Nanobody mutations at the surface of YgiN

The binder covers a patch of the bacterial quinol monooxygenase YgiN made up largely of a helical stretch and two loops, where hydrophobic side chains lie close to acidic ones. The structures and outcomes here all come from computation, with nothing measured in the laboratory.

Target sequence: MLDTLSPTTARPSRPLAVPPVATAVPGVIELRQYTLHPGRRDELITLFEREFIETQEAAGMHLLGQFRDLDDPDRFVWLRGFADMATRREALARFYQGQAWRANRDAANATMIDSDNVLLLQPAHPGPGLRVSAPPPAMDAAAPEQARVVICLHHFDAPVSQEWRDHFEQIQRPWLEEMQARVLGTLVSSTAPNDYAALPVREGEHVFACLLQFADEATHERCDRQLQAAWRIGAQPHRTELLRLAPTARSRMGRDPRPGGEA

Starting nanobody: EVQLLESGGGEVQPGGSLRLSCAASGFWVFMVAMSWYRQAPGKQREWVSHIFLSGGTEYAESVKGRFTISRDNAKNTLYLQMSSLRAEDTAVYYCARIRRYRRTKSDVWGQGTLVTVKP

Computed backbone of the complex, before any changes:
């Protein structure tokens, strides 16, 4: 009996599989949200994209993505990754004691009310890593105007259960993908103590994060209400937070979700 | 270890001046927002002043124009310059690193330093 796929005269053949995305999943991820003084977000983004992408990568970090918050014009959201906690400590020390940071820290800080809203996360399972483009986009790249990313943060009173994680993979992920929400990755709170105390993080929280990409604003808008759906499985989150984001020009995450885009 | 250590308190006449210091260790004062609070005997702790990462400042109405918050990034130290002191400024003064996110308790408080404005 032949496997029957829906016929489509417009769908191209897939002769050979595209090689798998060759992205290592960092073992430690920081989700960072900066509160900025009014009107100063684009100033920070310009400085960040000029001075802090290559220099953090050279220190041993992965600059995973940078975003404007669409609900708050004074919030800048970004993610960086590390192989593990020891690598994180060493990479942070190299960067924050280095010349690029020292030369630019006063200008960066001048835009900020705070920079310590940081969740320390790890992959929710040992499966495929976060989906990002391999090199950061060039300095002169144009922002992908239609691209949308949503980070769904579910906050629990106890560590995120295996039941929630299994339900996500078996039920929620297929449901999201049917709505054309591409899952870039899933993360949970790290239980590791912060071993770089010079930079505070939020500790003692239990978060499940799901990172979603949409092809354009219209696709995101169709799905937005459904993204707030409550799932009734075991322990419920006591709060769900949606970060509605647009990638900046040099963000590796969220740029081109369609085939034929940058690998 | 993350610590804050206040100093510079003492007795002063009305109209006088004092400078309080808060030495920080284990983190950089220029990477977080920092605050001064005070607690008069028998009263609740009240906010006095705040300095943002940018160096921008805010003050409680009761001290505006008389107190100045500042920091020395090289010495990793927060200051409160107090002038035109009044009897009602008598309190234990605390420096603090206060996070605005509930459920995450990384608030850091100093031990406090007593300021007494004599009648």
């Amino acid at each position: 009996m032949l496997d029957t796929l829906s016929p489509t005269t417009a769908r191209p053949s897939r002769p050979l599989a595209v090689p798998p995305v060759a992205t290592a999943v960092p073992g430690v991820i920081e989700l960072r949200q900066y509160t900025l003084h009014p009107g100063r977000r684009d100033e920070l983004i310009t400085l960040f994209e000029r001075e802090f992408i290559e220099t953090q990568e050279a220190a041993g970090m992965h600059l995973l993505g940078q975003f404007r918050d669409l609900d708050d014009p004074d919030r800048f959201v970004w993610l960086r990754g590390f192989a593990d906690m020891a690598t994180r400590r060493e990479a942070l020390a190299r960067f924050y004691q280095g010349q690029a940071w020292r030369a630019n820290r006063d200008a960066a800080n001048a835009t900020m009310i705070d920079s310590d809203n940081v969740l320390l996360l790890q992959p929710a399972h040992p499966g495929p890593g976060l989906r990002v483009s391999a090199p950061p986009p060039a300095m002169d790249a144009a922002a992908p105007e239609q691209a949308r990313v949503v980070i769904c943060l579910h906050h629990f009173d106890a560590p995120v259960s295996q039941e929630w994680r299994d339900h996500f993979e078996q039920i929620q992920r297929p449901w999201l993908e049917e709505m054309q929400a591409r899952v870039l990755g899933t993360l949970v709170s790290s239980t590791a103590p912060n071993d770089y105390a010079a930079l505070p993080v939020r500790e003692g929280e239990h978060v499940f994060a799901c990172l979603l990409q949409f092809a354009d604003e219209a696709t995101h808008e169709r799905c937005d209400r459904q993204l707030q759906a409550a799932w009734r499985i075991g322990a419920q989150p006591h709060r769900t937070e949606l970060l509605r984001l647009a990638p900046t020009a040099r963000s590796r995450m969220g740029r081109d979700p369609r085939p034929g885009g940058e690998a | 270890e993350v610590q804050l250590l206040e100093s510079g308190g003492g007795e002063v006449q009305p109209g006088g001046s004092l400078r309080l210091s808060c030495a920080a260790s284990g983190f950089w004062v220029f990477m977080v927002a920092m605050s001064w609070y005070r607690q008069a005997p028998g009263k609740q702790r009240e906010w006095v002043s705040h300095i943002f990462l940018s160096g921008g400042t805010e003050y409680a109405e009761s001290v505006k124009g008389r107190f100045t918050i500042s920091r020395d990034n090289a010495k990793n130290t927060l200051y409160l310059q107090m002038s035109s002191l009044r009897a009602e400024d008598t309190a234990v003064y605390y420096c603090a690193r206060i996070r605005r996110y509930r459920r995450t308790k990384s608030d850091v408080w100093g031990q406090g330093t007593l300021v007494t404005v004599k009648p």

Numbering runs sequentially along each chain, without an antibody scheme, and residues belong to the binder unless marked as the target's. Each mutant is made from and compared with the running best, initially the starting nanobody.

1. What consequence is S54A, in CDR2, predicted to have for binding? Result: Binding becomes weaker. S54 hydrogen-bonds to target H37, rests against target A110, and pairs its backbone with those of target N109 and M112. Alanine removes the hydroxyl, which may mean this site prefers a polar group, but the mutant cannot be placed reliably enough to tell. Serine stays.

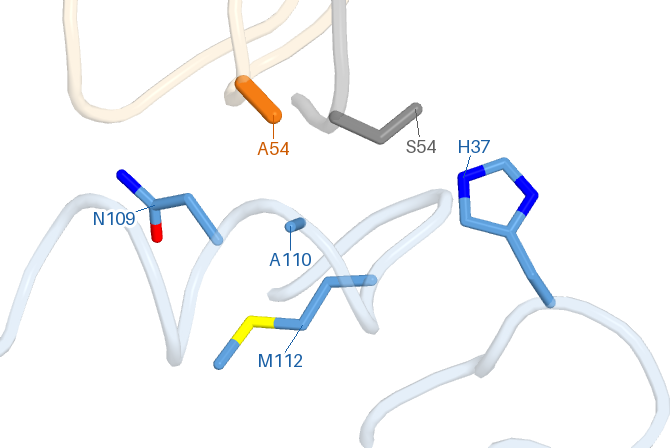
S54A beside target H37, N109, A110 and M112, with the old side chain gray, the new one orange and target residues blue. Only one of the repeated predictions is pictured each time, with dashes for its possible hydrogen bonds; the text counts only contacts that most of the models share.

2. Is R97F/R99M, in CDR3, expected to render the binder less effective? Result: Yes, far less effective. Both arginines lie against target P200, and R99 also forms a salt bridge with target D116 and hydrogen bonds to the backbone of target D116 and V201. Hydrophobic replacements presumably forfeit these polar links, though the mutant's placement is uncertain and neither mutation is tested alone. Both are dropped.

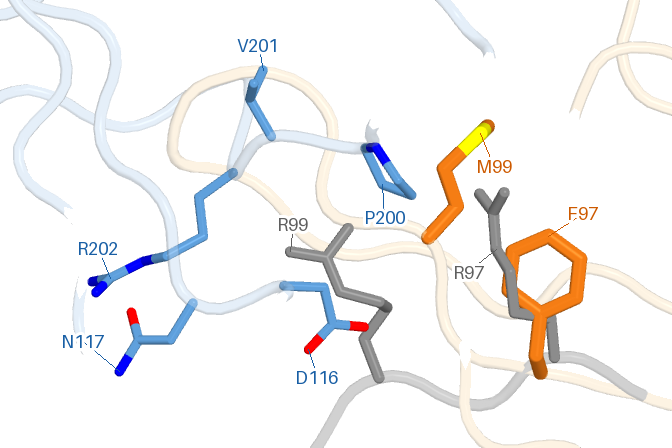
R97F/R99M laid onto the earlier design's pose, with target D116, N117, P200, V201 and R202.

3. Is the CDR3 mutant Y101N predicted to bind worse than the running best? Result: No, they're comparable. Y101 touches and hydrogen-bonds to target N117, whereas asparagine finds no lasting partner. Other contacts shift, with K105 reaching target E203 and R103 losing its salt bridge to target D157. The tyrosine seems to contribute little in this design, but it is retained.

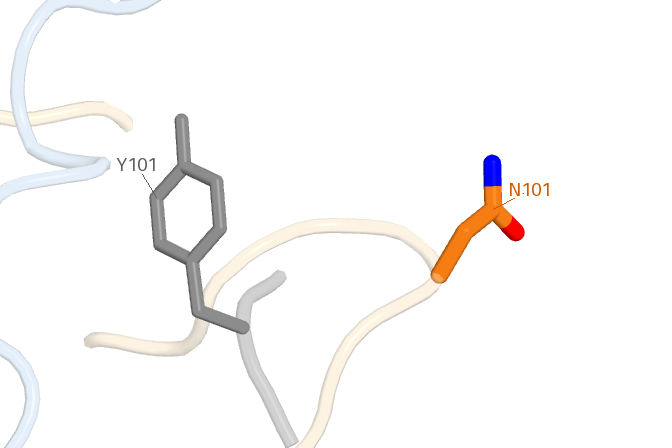
Y101N, with the old binder laid onto the new pose.

4. Does R102S, in CDR3, reduce predicted binding? Result: No, it increases it. R102 holds a positive charge near target R239. Serine removes that pairing and hydrogen-bonds to target E205, while L53 gains a backbone hydrogen bond with target I113. Relief of charge repulsion is a plausible explanation. R102S is carried forward.

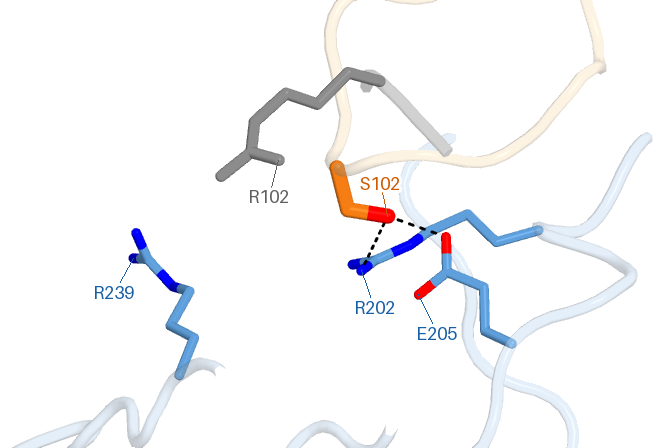
R102S with target R202, E205 and R239.

5. Should we expect A33V, in CDR1, to leave binding intact or change it? Result: Change it, greatly for the better. Alanine only grazes target I113, while the larger valine sits against target D114. Nearby, Y101 gains a hydrogen bond to target T35, and R99 gains one to the backbone of target D116. Valine may fill a gap and so settle the neighbouring loops. A33V joins the running best.

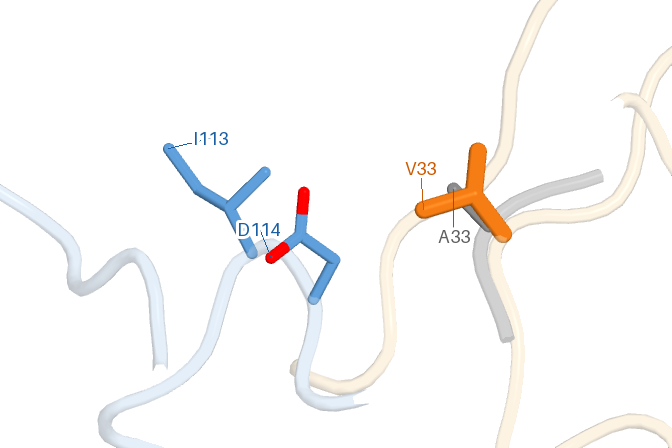
A33V with target I113 and D114.

6. What consequence does Y101L have for modelled binding? Result: Binding becomes much weaker. In the running best, Y101 now hydrogen-bonds to target T35 and D114 and lies against target D114, N117 and R202. Leucine keeps only the contact with target N117. Position 101 appears to matter more than when asparagine was tried, probably because the tyrosine has become more engaged. Y101 stays.

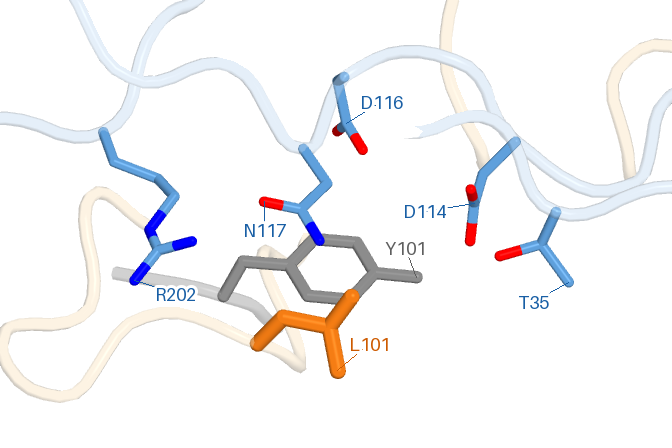
Y101L with target T35, D114, D116, N117 and R202.

7. Is R100K, in CDR3, predicted to make the binder less effective? Result: No, about equally effective. R100 forms a salt bridge with target D114, and lysine makes no persistent contact. The bridge therefore seems to add little, as is common when water competes for charged groups. The running best is unchanged.

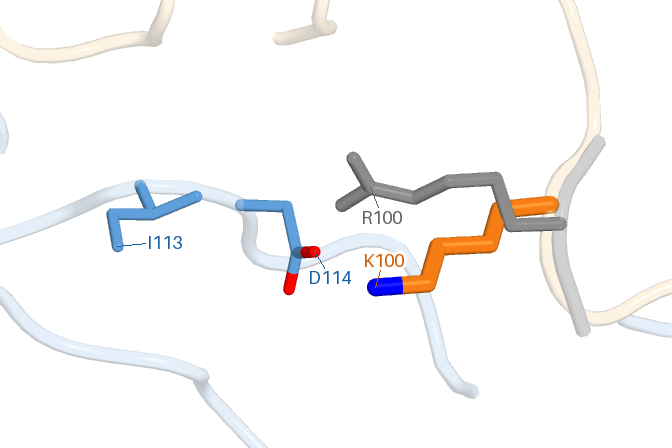
R100K with target I113 and D114.

8. Is the S102G mutant expected to bind worse than the running best? Result: No, the two are similar. By now S102 only brushes the target loop around R202 and E205, and glycine does likewise. This suggests that the earlier gain owed more to removing arginine than to adding a hydroxyl. Serine remains.

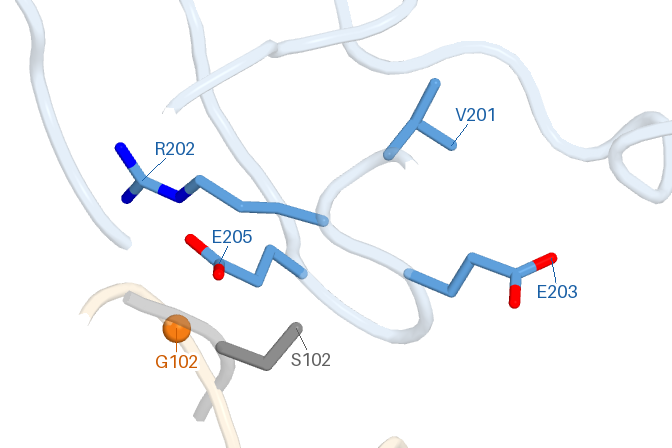
S102G with target V201, R202, E203 and E205.

9. Does F30D/L53P, spanning CDR1 and CDR2, reduce computed binding? Result: Yes, sharply. D30 replaces ring packing against target R105 with a salt bridge and adds a hydrogen bond to target N109, though it approaches the like-charged target D106. Proline, which has no backbone NH, loses the backbone hydrogen bond that L53 makes with target I113, along with packing against target I113 and D114. Those losses could explain the drop, but the mutations are not separated. The pair is set aside.

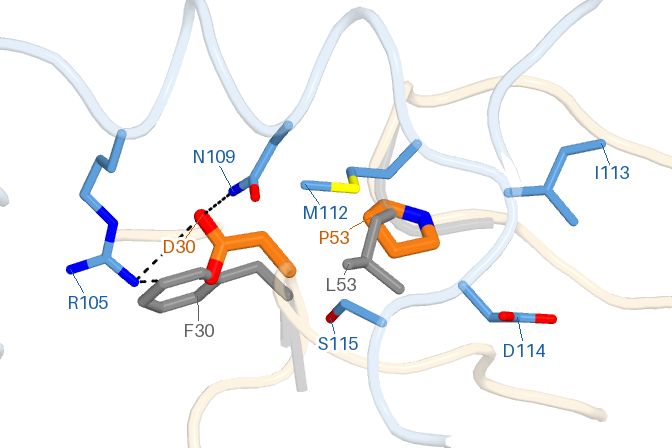
F30D/L53P with target R105, N109, M112, I113, D114 and S115.

10. Should we expect F30D/R99H to preserve binding or alter it? Result: Alter it, for the better. D30 again bonds to target R105 and N109. H99 gives up the salt bridge with target D116 but keeps the hydrogen bond to its backbone, and extends its packing to target V201 and R202. Neither mutation can be credited alone, although the outcome points to proline as the likelier problem in mutant 9. Both are carried forward.

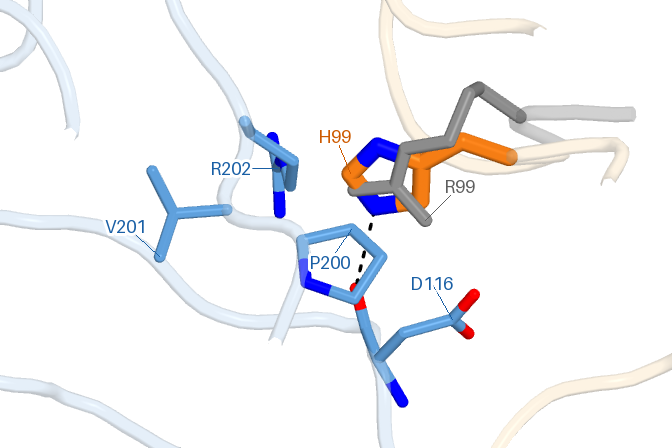
R99H with target D116, P200, V201 and R202.

11. What effect is S54N predicted to have on binding? Result: Essentially none. Asparagine loses the hydrogen bond to target H37, yet preserves both backbone bonds and fits against target A110 and M112. Taken with S54A, this suggests that a compact polar side chain suits the site even without that particular bond. S54 is kept.

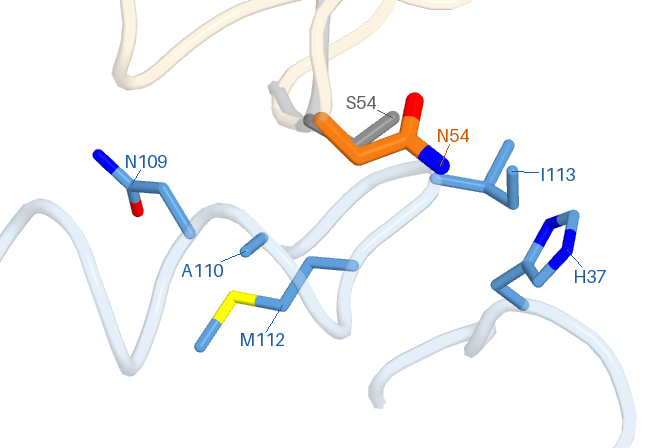
S54N with target H37, N109, A110, M112 and I113.

12. Is S54M/H99V expected to render the binder less effective? Result: Yes, by a wide margin. S54 and H99 both hydrogen-bond to the target loop that includes M112 and D116. Methionine may be too long for its site, and valine's side chain cannot hydrogen-bond, but without a trustworthy model of the complex these remain guesses. Neither is adopted.

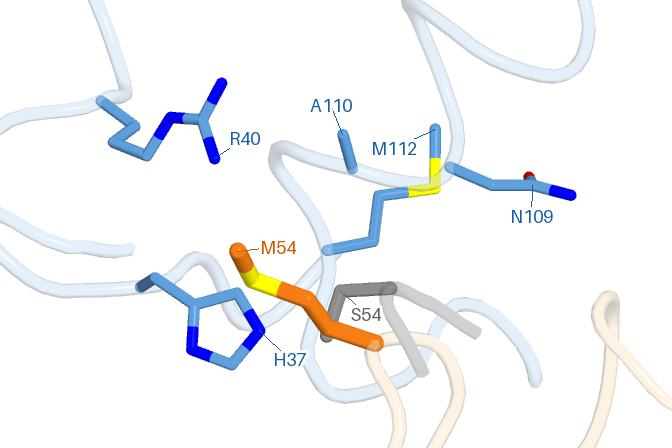
S54M with target H37, R40, N109, A110 and M112.

13. Is the CDR3 mutant Y101D/R103L predicted to bind worse than the running best? Result: Yes, far worse. Y101 is well embedded, while R103 only skims target E205 and H238. Aspartate would remove the ring and bring negative charge near target D114 and D116, making it the likelier cause, although it is not isolated and the new contacts are unresolved. The running best stands.

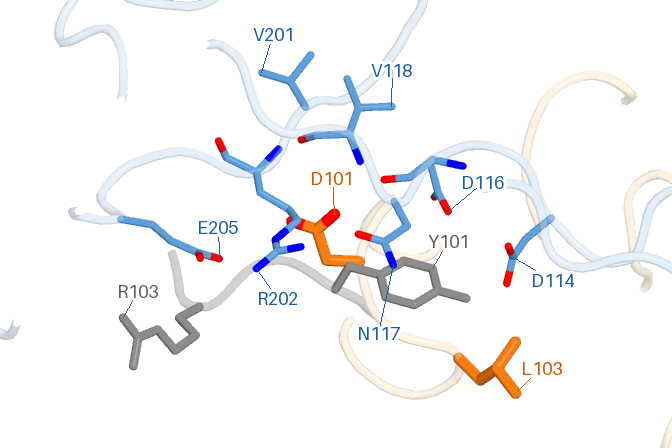
Y101D/R103L laid onto the earlier design's pose, with target D114, D116, N117, V118, V201, R202 and E205.

14. Does D30H/H99K reduce modelled binding? Result: Yes, greatly. H30 still touches target R105 but lacks the salt bridge and the side-chain hydrogen bond to target N109. K99 contacts target P200 and the backbone of target V201, yet loses target D116, which both arginine and histidine reach. Either loss could matter, and both mutations are discarded.

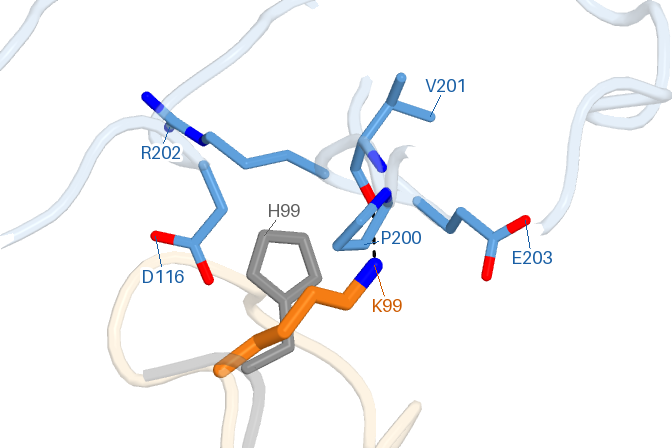
H99K with target D116, P200, V201, R202 and E203.

15. Should we expect Y101W to leave binding intact or change it? Result: Leave it about intact. Tryptophan loses the hydrogen bond to target T35 but retains the one to target D114 and covers the same surface as tyrosine. An aromatic ring that can donate a hydrogen bond seems sufficient here. Y101 stays.

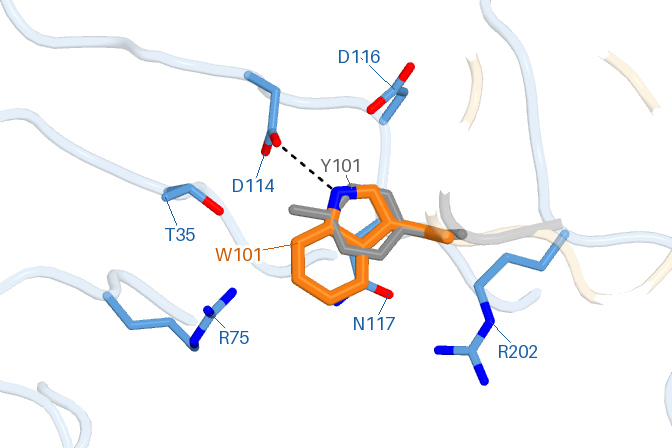
Y101W with target T35, R75, D114, D116, N117 and R202.

The best design overall is mutant 10, which carries F30D/A33V/R99H/R102S. It is predicted to bind far better than the start, and its interface is modelled with confidence.

Final sequence: EVQLLESGGGEVQPGGSLRLSCAASGFWVDMVVMSWYRQAPGKQREWVSHIFLSGGTEYAESVKGRFTISRDNAKNTLYLQMSSLRAEDTAVYYCARIHRYSRTKSDVWGQGTLVTVKP

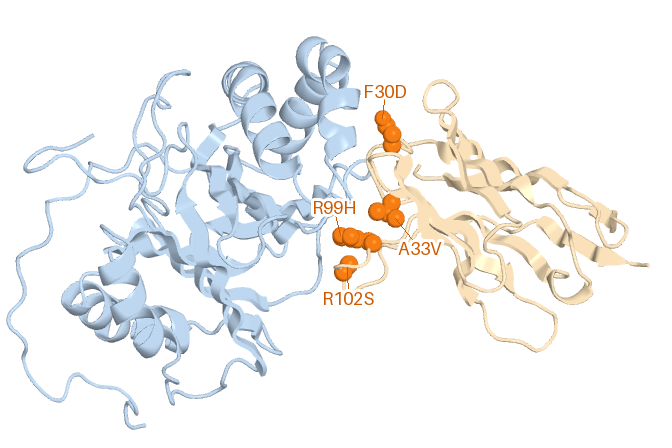
The final complex, with the target pale blue, the binder pale orange and side chains that differ from the start as orange spheres.

What does this target want from a binder? In CDR1, the predictions favor valine over alanine at position 33, against target D114. They also favor aspartate at 30, facing target R105 and N109, when it is combined with histidine at 99. F27, W28, M31 and V32 supply hydrophobic contacts with target Y96, W101, A198 and P200, though none is varied here. In CDR2, the predictions favor keeping L53, with its backbone bond to target I113, and a compact polar residue at 54. In CDR3, they favor a side chain at 99 that hydrogen-bonds to the backbone of target D116, an aromatic hydrogen-bond donor at 101, and a small uncharged residue at 102, while 100 accepts arginine or lysine.

The predictions disfavor alanine at 54, arginine at 102 near target R239, and leucine in place of a fully engaged Y101. Proline at 53, methionine at 54, aspartate at 101, and lysine or hydrophobic residues at 99 also look best avoided, although that evidence comes only from paired mutations.